An aspartate, lying in a strand on a surface otherwise rich in prolines and nonpolar side chains, is the most distinctive residue of the site studied here, on the methylamine utilization protein of a Candidatus Rokubacteria bacterium. Loops beside it supply three nearby prolines, a histidine and two arginines. The binder was a nanobody, a single antibody domain that reaches its target mainly through three loops, CDR1 to CDR3. The complexes were modelled and every effect on binding was computed from those models; nothing was measured. Both chains are numbered sequentially from their first residue.

Target sequence: MTERIARLAALVPFGLLGLLQPAAAQDCKTTHEVEITFQGARGFKPRELHVRVGDCVRWVNETHIEHSAVAVDRSFHTGTLMPGSANVIKFDTPGDVPYTCGPHPPMVGKIVVEP

Starting binder sequence: QVQLVESGGGVVQTGDSLMLSCTVSGHTFSNSLYGWFRQTPRKQREFVAAIVVSVDITIYGNSVKGRFTVSRDNAKNMVYLRMNSLKPEDTAVYFCAVIEPDYSGYSYYRGNYYWGQGTQVTVSS

The predicted pose of the binder on its target:
């Protein structure tokens, strides 16, 4: 019984571990991009982005200050985006996902997730 | 210092319309994000709608999109929620809130909101 478990563990090569980690965390069909361009109500570009179920969105902070994208329904949070950094969120549920910038609540956007 | 007072709640029938008002005082209205939230017993507070009052940009929750409209009157320091096509599931206490900066990025409830006392809306079937 225990010998079969040990044989399965020995079949995982080191090269596949690198693939499994990135692929498991980031299995996007398509990755779209939102640029954060300035601190203001229209600082997310585009402010409304249409994606399909299984797509990802990458927020890129192109400013000199901290930003984030935080869903108002709490379904996602990019975490803090330092100047020049980015993060990726996968969208698996159809519907509108309005969001704000945590440090700057008047910065608002929306992801529209189509079936 | 920020005070938010909701009004306009009441008992209505399915299909009716109702308008809620929120009077804001305490020295800061401009360049803010104000929101409407609602709560029923035994459930967490649900986002309804919000407005960036300086530029009239609005966002809506999925359950109210196309039925509710948030608006403002900057001269009167007021935010409104127009609720059309009301359903029994819209029955809740409705809260006005100002949404303050949150540098942690993970908490909407850790003192980053100032809340009104709420106004009851009851929709009979």
């Amino acid at each position: 019984m225990t010998e079969r478990i040990a044989r399965l563990a020995a079949l995982v090569p080191f090269g596949l571990l690198g693939l499994l980690q990135p692929a498991a965390a980031q299995d996007c069909k398509t990755t779209h991009e939102v640029e954060i361009t300035f601190q203001g109500a229209r600082g997310f570009k585009p402010r409304e982005l249409h994606v399909r179920v299984g797509d990802c969105v990458r927020w890129v902070n192109e400013t000199h200050i901290e930003h984030s994208a935080v869903a108002v329904d709490r379904s996602f949070h990019t975490g803090t985006l330092m100047p020049g950094s980015a993060n990726v969120i996968k969208f698996d549920t159809p519907g509108d996902v309005p969001y704000t910038c945590g440090p700057h609540p008047p910065m608002v956007g929306k992801i529209v997730v189509e079936p | 210092q920020v005070q938010l007072v909701e009004s306009g709640g009441g008992v209505v029938q399915t299909g009716d319309s109702l308008m809620l008002s929120c009077t804001v005082s305490g020295h800061t209205f401009s360049n803010s994000l104000y929101g409407w939230f609602r709560q029923t017993p035994r459930k967490q507070r649900e986002f309804v709608a919000a407005i960036v009052v300086s530029v009239d940009i609005t966002i809506y929750g999925n359950s109210v999109k196309g039925r509710f409209t948030v608006s403002r009157d900057n001269a009167k320091n007021m935010v409104y929620l127009r609720m059309n096509s009301l359903k029994p599931e819209d029955t809740a206490v409705y809260f006005c809130a100002v949404i303050e900066p949150d540098y942690s990025g993970y908490s909407y409830y850790r003192g980053n909101y100032y809340w009104g006392q709420g106004t009851q809306v009851t929709v009979s079937s």

In the starting model the aspartate, target D96, was held by two binder framework residues, K65 through a salt bridge and N62 through a hydrogen bond to its backbone. Binder L33, V52, I59, I99 and P101 covered a nonpolar patch that included target P98, V108 and the prolines P103, P105 and P106. Binder Q44 and Y109 met target R74. Each design below was built on the best design so far.

The design P101I/D102T/S104Y changed three neighboring CDR3 residues of the binder. P101 lay against target P103 and P105, D102 paired backbone to backbone with target G102, and S104 had no steady contact. Within the binding region, these edits were predicted to disfavor binding strongly, and the starting binder was kept. The model gave no trustworthy placement for the new side chains, so the contacts could not show which edit was at fault.

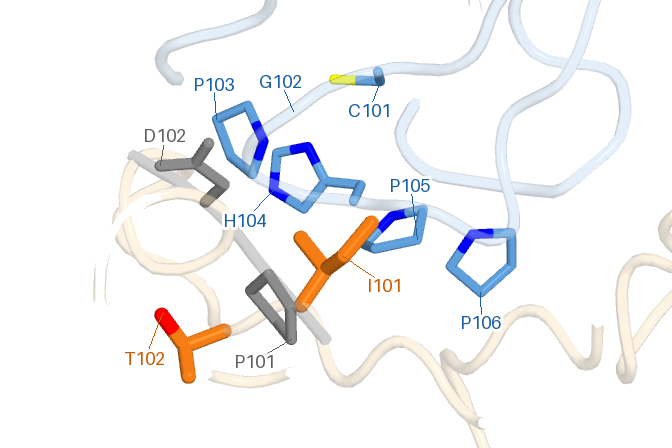
Close-up of P101I and D102T, with old side chains gray, new ones orange and target residues, including P103 and P105, blue; the variant is laid onto the earlier pose. Here and below, any dashes link polar atoms that lie close in one sampled model; a bond that most other predictions lack is treated as absent in the text.

S32E/S104R placed a charge at each of two serines. S32, in CDR1, only grazed target P106, and S104, in CDR3, again had no steady partner. Status of S32E/S104R: predicted affinity fell far below that of the best design so far, which stayed unchanged. No reliable pose was obtained. A likely contributor was the cost of placing a charged glutamate near a nonpolar proline, though the two edits were not separated.

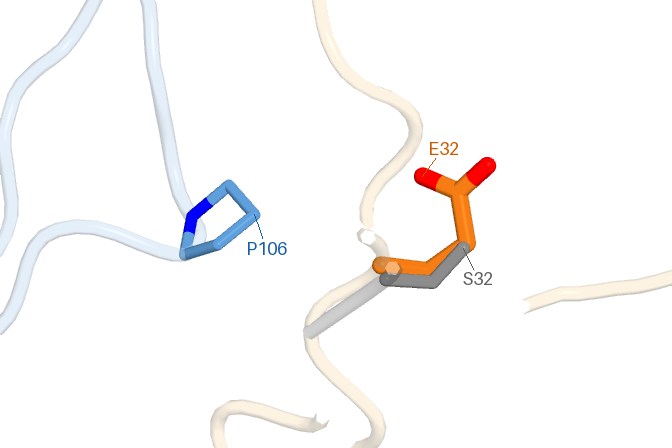
Close-up of S32E near target P106, with the variant laid onto the earlier pose.

D102M/Y103V altered adjacent CDR3 residues: D102, with its backbone pairing to target G102, and Y103, whose ring rested on target P103. It was an exchange whose predicted consequences were small: binding held at about the same level, and the edits were not carried forward. M102 kept the backbone pairing and added side-chain contact with G102, while V103 lost its steady contact. The pose also shifted, bringing binder R110 close to the like-charged target R74. The gain and the losses may roughly have offset one another.

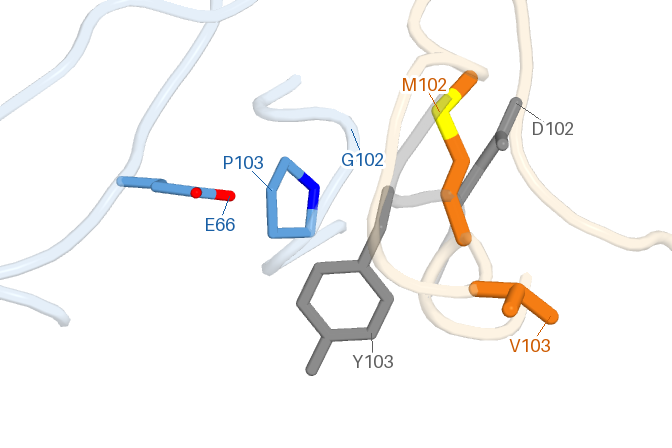
Close-up of D102M and Y103V beside target E66, G102 and P103.

V55F/D102N joined a CDR2 edit to one in CDR3. V55 made only slight contact with target A41, and D102 still paired through its backbone with target G102. Relative to the best design so far, V55F/D102N was predicted to make a much poorer binder, and it was set aside. Neither new residue had a dependable placement, and the contacts left the cause open.

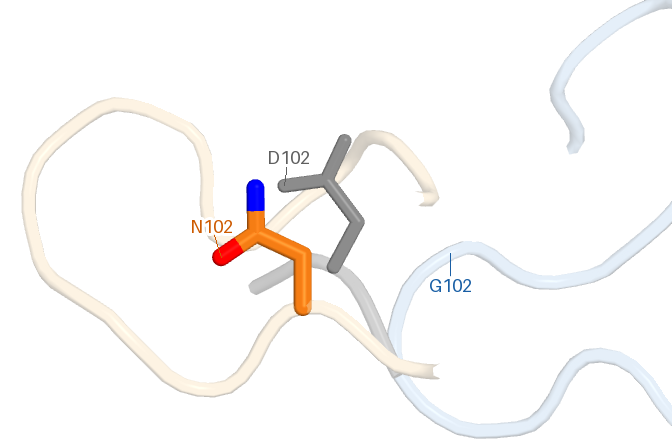
Close-up of D102N beside target G102.

I59M/G105S/R110W combined one CDR2 edit with two in CDR3. I59 packed against target P98 and V108, G105 gave a backbone hydrogen bond to target H77, and R110 had no steady contact. Within the binding region, the three edits together were predicted to favor binding, and all three were carried forward. M59 kept both of its partners, S105 lost the bond to H77, and W110 lay against target R74. The pose shifted: binder F37 reached target V72, Y108 reached T80 and P103, and the D102 pairing with G102 was lost. One plausible benefit was the replacement of a positive charge near R74 with an aromatic ring, but the trial did not isolate it.

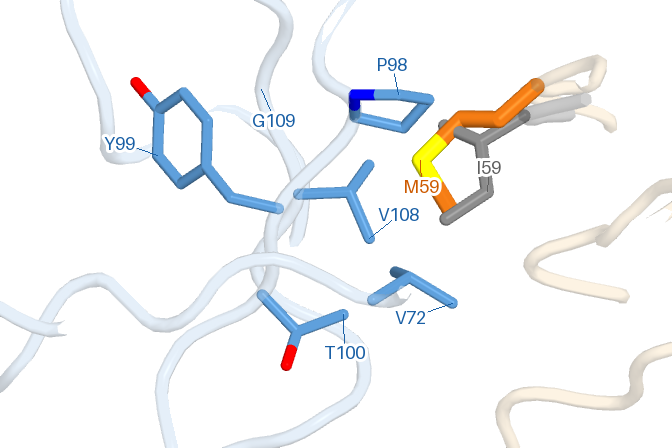
Close-up of I59M near target V72, P98, T100 and V108.

V55Y/P101Q tested a larger CDR2 side chain and a polar CDR3 one. V55 lightly touched target A41 and R42; P101 packed on P103 and P105. Status of V55Y/P101Q: predicted affinity diminished plainly, so the best design so far stood. Y55 made fuller contact with A41 and R42, and Q101 kept both prolines while adding a hydrogen bond to the backbone of P103. Yet binder I57 lost R42 and Y108 lost T80. The new contacts evidently did not make up for the changes, perhaps because a polar glutamine suits a proline surface less well than proline does.

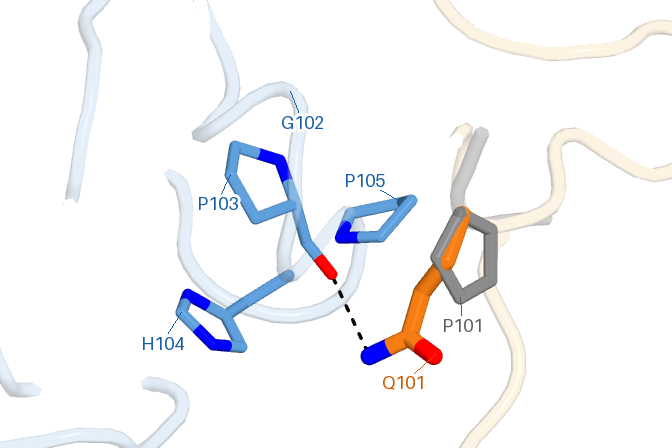
Close-up of P101Q beside target P103 and P105.

L33N/Y109N introduced asparagine in CDR1 and CDR3. L33 was packed among target T100, P105 and V108, while the ring of Y109 lay on H77. The predicted consequences of L33N/Y109N were severe: binding worsened greatly, and neither edit was kept. The model offered no reliable pose. Exchanging nonpolar L33 for a polar residue amid P105 and V108 was a probable cost, although the share owed to Y109N is unknown.

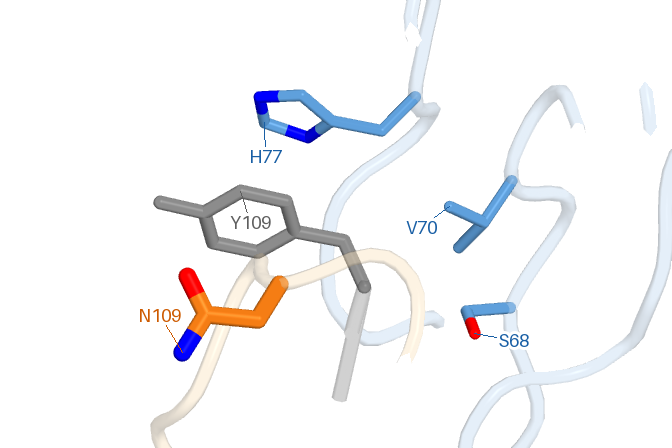
Close-up of Y109N near target S68, V70 and H77.

V52L/Y109S paired a modest change in CDR2 with the loss of a ring in CDR3. V52 packed on target P106 and V108, and Y109 on H77. Relative to the best design so far, V52L/Y109S was predicted to be a far poorer binder and was dropped. L52 kept both contacts. S109 made a backbone hydrogen bond to H77, and Y108 moved onto H77 and G79, but I57 lost R42, N62 lost its packing on D96 and P101 lost P103. These scattered losses may have mattered, with neither edit identifiable as the source.

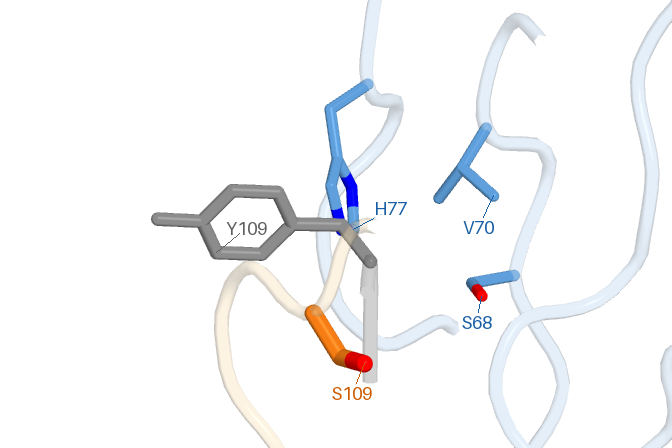
Close-up of Y109S near target S68, V70 and H77.

M59I/P101I placed isoleucine at two positions. In CDR2, M59 touched target P98 and V108; in CDR3, P101 touched P103 and P105. Within the binding region, this pair was predicted to disfavor binding strongly, so M59 and P101 were retained. No dependable pose emerged. Both replacements were nonpolar, so loss of greasy character cannot explain the result, and the contacts gave no further answer.

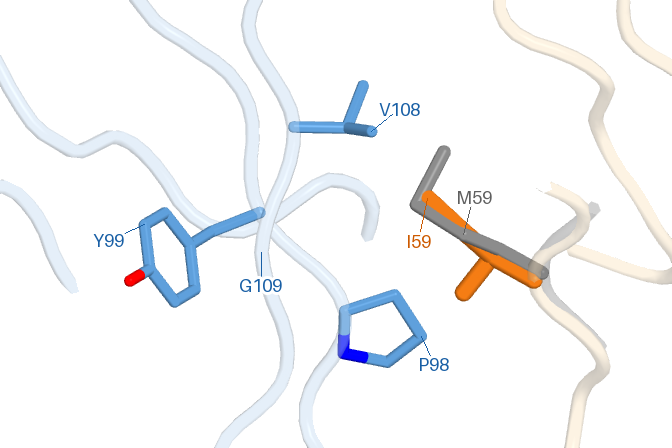
Close-up of M59I near target P98 and V108, with the variant laid onto the earlier pose.

M59I/Y106G again exchanged the CDR2 methionine, now alongside removal of a CDR3 tyrosine that had no steady contact. M59 still lay against target P98 and V108. Status of M59I/Y106G: predicted affinity was greatly diminished, and the best design so far remained. I59 preserved both contacts, and G106 formed a backbone hydrogen bond to T80. Binder F37 lost V72, however, F47 lost P98 and Y108 lost T80, while I57, Y108 and W110 found new partners. The added flexibility of glycine may have contributed, but the edits were not separated.

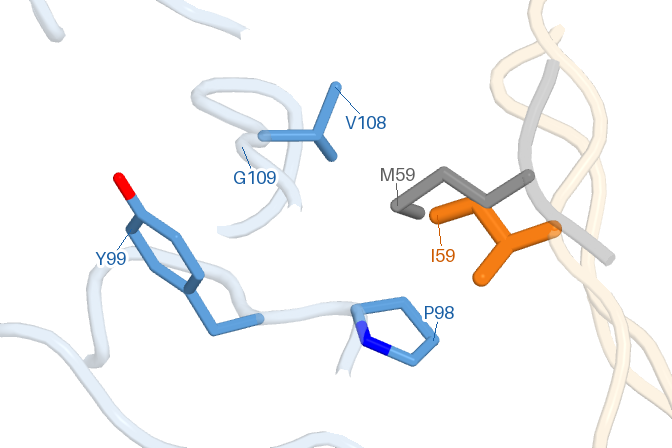
Close-up of M59I near target P98, Y99 and V108.

I99L/Y108A comprised two CDR3 edits. I99 packed on target P105; Y108 hydrogen-bonded to E66 and packed on T80 and P103. The predicted consequences of I99L/Y108A were slight at most: binding held, and the design did not replace the best so far. L99 kept P105 and added T100, whereas A108 merely brushed G102. The similar nonpolar character of leucine may have helped, and the extensive contacts of Y108 appeared dispensable in this pairing.

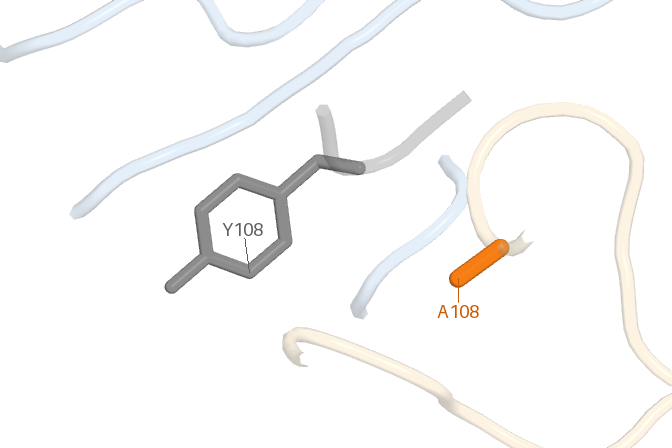
Close-up of Y108A, with the old binder laid onto the new pose and no target residue near enough to be drawn.

Y108P/Y109F changed neighboring CDR3 tyrosines. Y108 had the contacts just described, with target E66, T80 and P103, and Y109 packed on H77. Relative to the best design so far, Y108P/Y109F was predicted to be an equivalent binder, and it was not adopted. P108 took over packing on H77, while F109 covered S68, T80 and P103 and made a backbone hydrogen bond to S68. The D102 pairing with G102 returned and W110 gained V70, but L33 lost T100 and P101 lost P103. Contacts traded in this way may explain the level result.

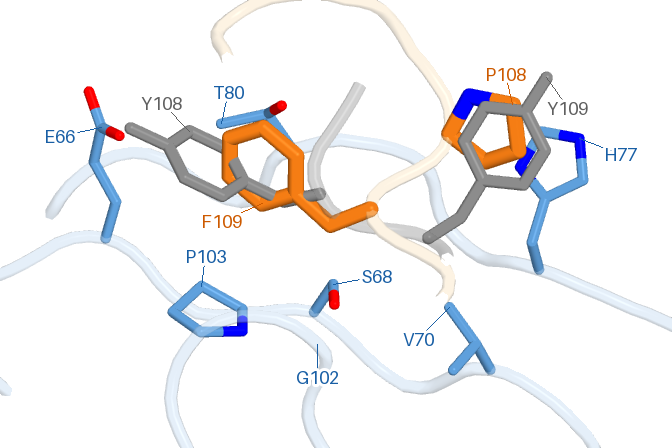
Close-up of Y108P and Y109F near target E66, H77, T80 and P103.

D102F/Y109G added one aromatic ring to CDR3 and removed another. D102 only grazed target G102, and Y109 packed on H77. Within the binding region, D102F/Y109G was predicted to favor binding, and both edits were carried forward. F102 packed on V70 and G102 and restored the backbone pairing with G102; G109 barely met H77. The pose shifted, with N31 reaching P106, F47 reaching D73, and L33 leaving T100, P105 and V108 for V72. The large nonpolar ring against V70 was a likely help, though Y109G was never tested apart from it.

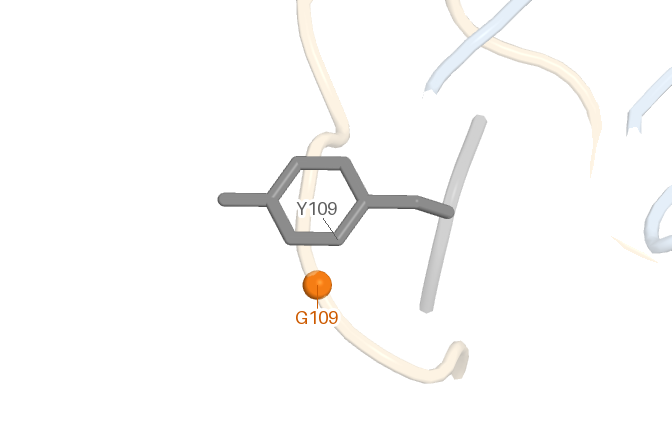
Close-up of Y109G, with the old binder laid onto the new pose and no target residue near enough to be drawn.

P101L/Y113E reached two CDR3 positions. P101 now packed on target P105, and the ring of Y113 lay on R74. Status of P101L/Y113E: predicted affinity was far below that of the best design so far, which was kept. L101 still touched P105, and E113 formed a salt bridge with R74. W110 gained V72 and a hydrogen bond to T100, but N31 and V52 lost P106, and M59 lost T100. Even an apt charge pairing did not rescue the design, and the lost packing may be part of the reason.

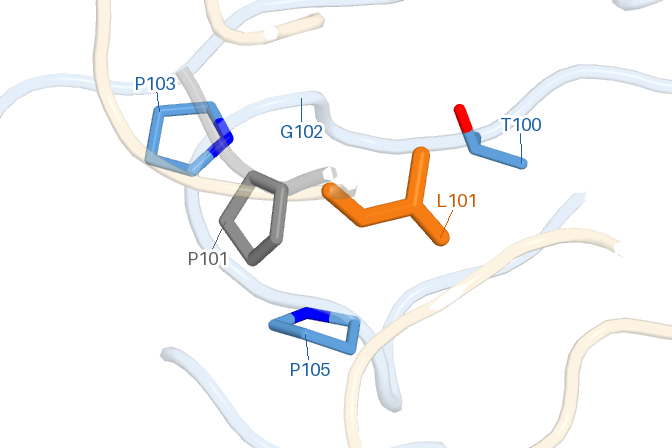
Close-up of P101L near target T100, P103 and P105.

N31P/F102L altered CDR1 and CDR3. N31 packed on target P106; F102 packed on V70 and G102, with its backbone also paired to G102. The predicted consequences of N31P/F102L were large: binding worsened, and neither edit was retained. P31 lost its steady contact, and L102 kept only the backbone pairing. L33 also lost V72, V55 lost P106 and Y103 lost E66. Leucine is smaller than phenylalanine and lacks its ring, which may account for the lost cover over V70.

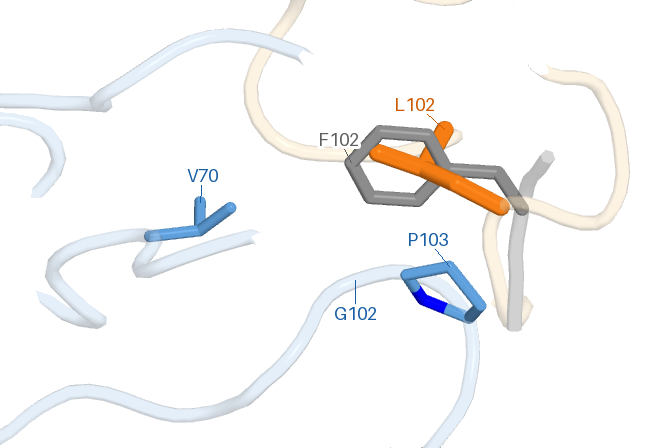
Close-up of F102L near target V70, G102 and P103.

I57E/S107Y/Y108T changed one CDR2 and two CDR3 residues. I57 packed on target V108, S107 had no steady contact, and Y108 made a backbone hydrogen bond to H77. Relative to the best design so far, I57E/S107Y/Y108T was predicted to be an equivalent binder, so the earlier sequence stood. E57 kept V108 and gained a salt bridge with R47, Y107 found no steady partner, and T108 scarcely touched H77. The opposite charges of E57 and R47 may have balanced losses elsewhere.

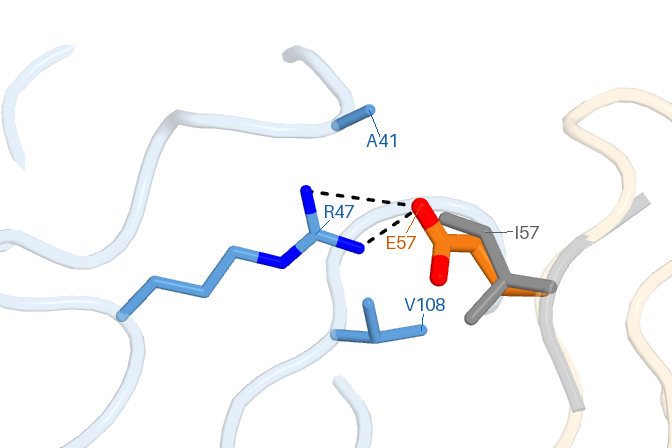
Close-up of I57E near target A41, R47 and V108.

I57N/F102M returned to two of these positions. I57 packed on target V108, and F102 on V70 and G102, with the backbone pairing to G102. Within the binding region, I57N/F102M was predicted to disfavor binding strongly, and neither edit was carried forward. N57 kept V108, and M102 kept G102 and the pairing but lost V70. K65 packed on D96 and G109 bonded through its backbone to H77, yet L33 lost V72, V55 lost P106 and Y103 lost E66. The absence of the aromatic ring at 102 was again a plausible factor.

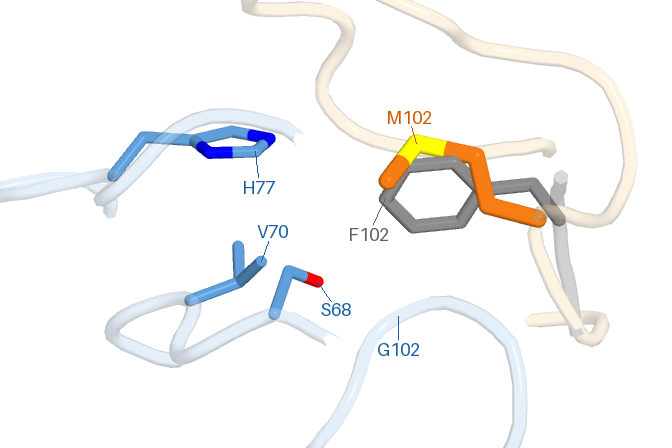
Close-up of F102M near target S68, V70, H77 and G102.

V52P/Y108D joined CDR2 and CDR3 edits. V52 packed on target P105 and P106, and Y108 made a backbone hydrogen bond to H77. Status of V52P/Y108D: predicted affinity improved over the best design so far, and both edits were carried forward. P52 kept P106 but gave up P105, D108 barely touched H77, and K65 gained packing on D96 beside its salt bridge. The rigidity of proline may have helped, but the few contact changes do not explain the gain.

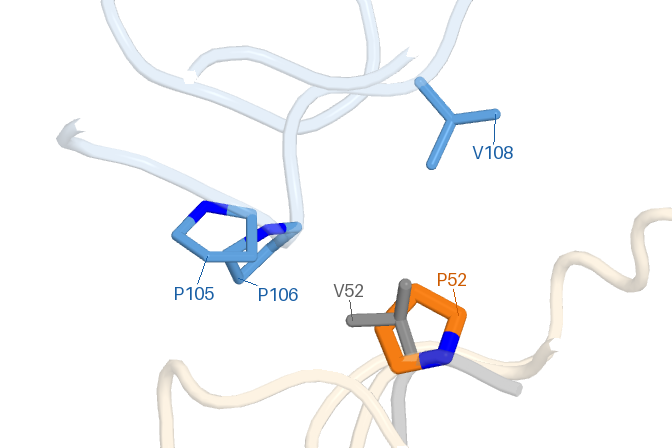
Close-up of V52P near target P105, P106 and V108.

That design was the overall best, predicted to bind far better than the starting binder. It carried I59M, G105S, R110W, D102F, Y109G, V52P and Y108D.

Final binder sequence: QVQLVESGGGVVQTGDSLMLSCTVSGHTFSNSLYGWFRQTPRKQREFVAAIPVSVDITMYGNSVKGRFTVSRDNAKNMVYLRMNSLKPEDTAVYFCAVIEPFYSSYSDGWGNYYWGQGTQVTVSS

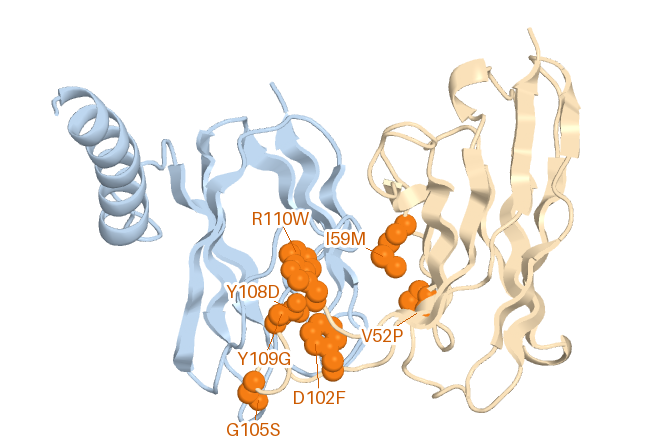
The whole final complex, with the target pale blue, the binder pale orange and side chains that differ from the start shown as orange spheres.

Taken together, the predictions favor a binder that covers the nonpolar surface of this target closely and anchors its edge polar residues. At D96, the framework pair K65 and N62 supplied a positive charge and a hydrogen-bonding side chain; neither was ever varied, so their value rests on the modelled contacts alone. Against P103 and P105, proline at binder position 101 is best left in place: isoleucine, leucine and glutamine all accompanied losses, though always with other edits. Position 59, facing P98 and V108, favors methionine, since both returns to isoleucine fared far worse in company.

At position 102, a large aromatic side chain over V70 and G102 is favored in the later pose, where leucine and methionine accompanied large losses. Near R74, the aromatic rings of W110 and Y113 are the side chains to keep; exchanging Y113 for an acid coincided with a large loss despite a new salt bridge. Position 52 needs a compact nonpolar residue against P106, and proline is the predicted choice.

Other positions leave more room. Position 108 accepted alanine, proline, threonine and aspartate without a predicted loss, and position 57 tolerated glutamate, which could pair with R47, but not asparagine in the combination tried. Position 109 depended on its companions: glycine and phenylalanine appeared in designs that held or improved, serine and asparagine in designs that failed. What the predictions advise against is enlarging V55, placing a polar residue at L33, or adding charge at S32 and S104, with the caution that none of these edits was tested alone.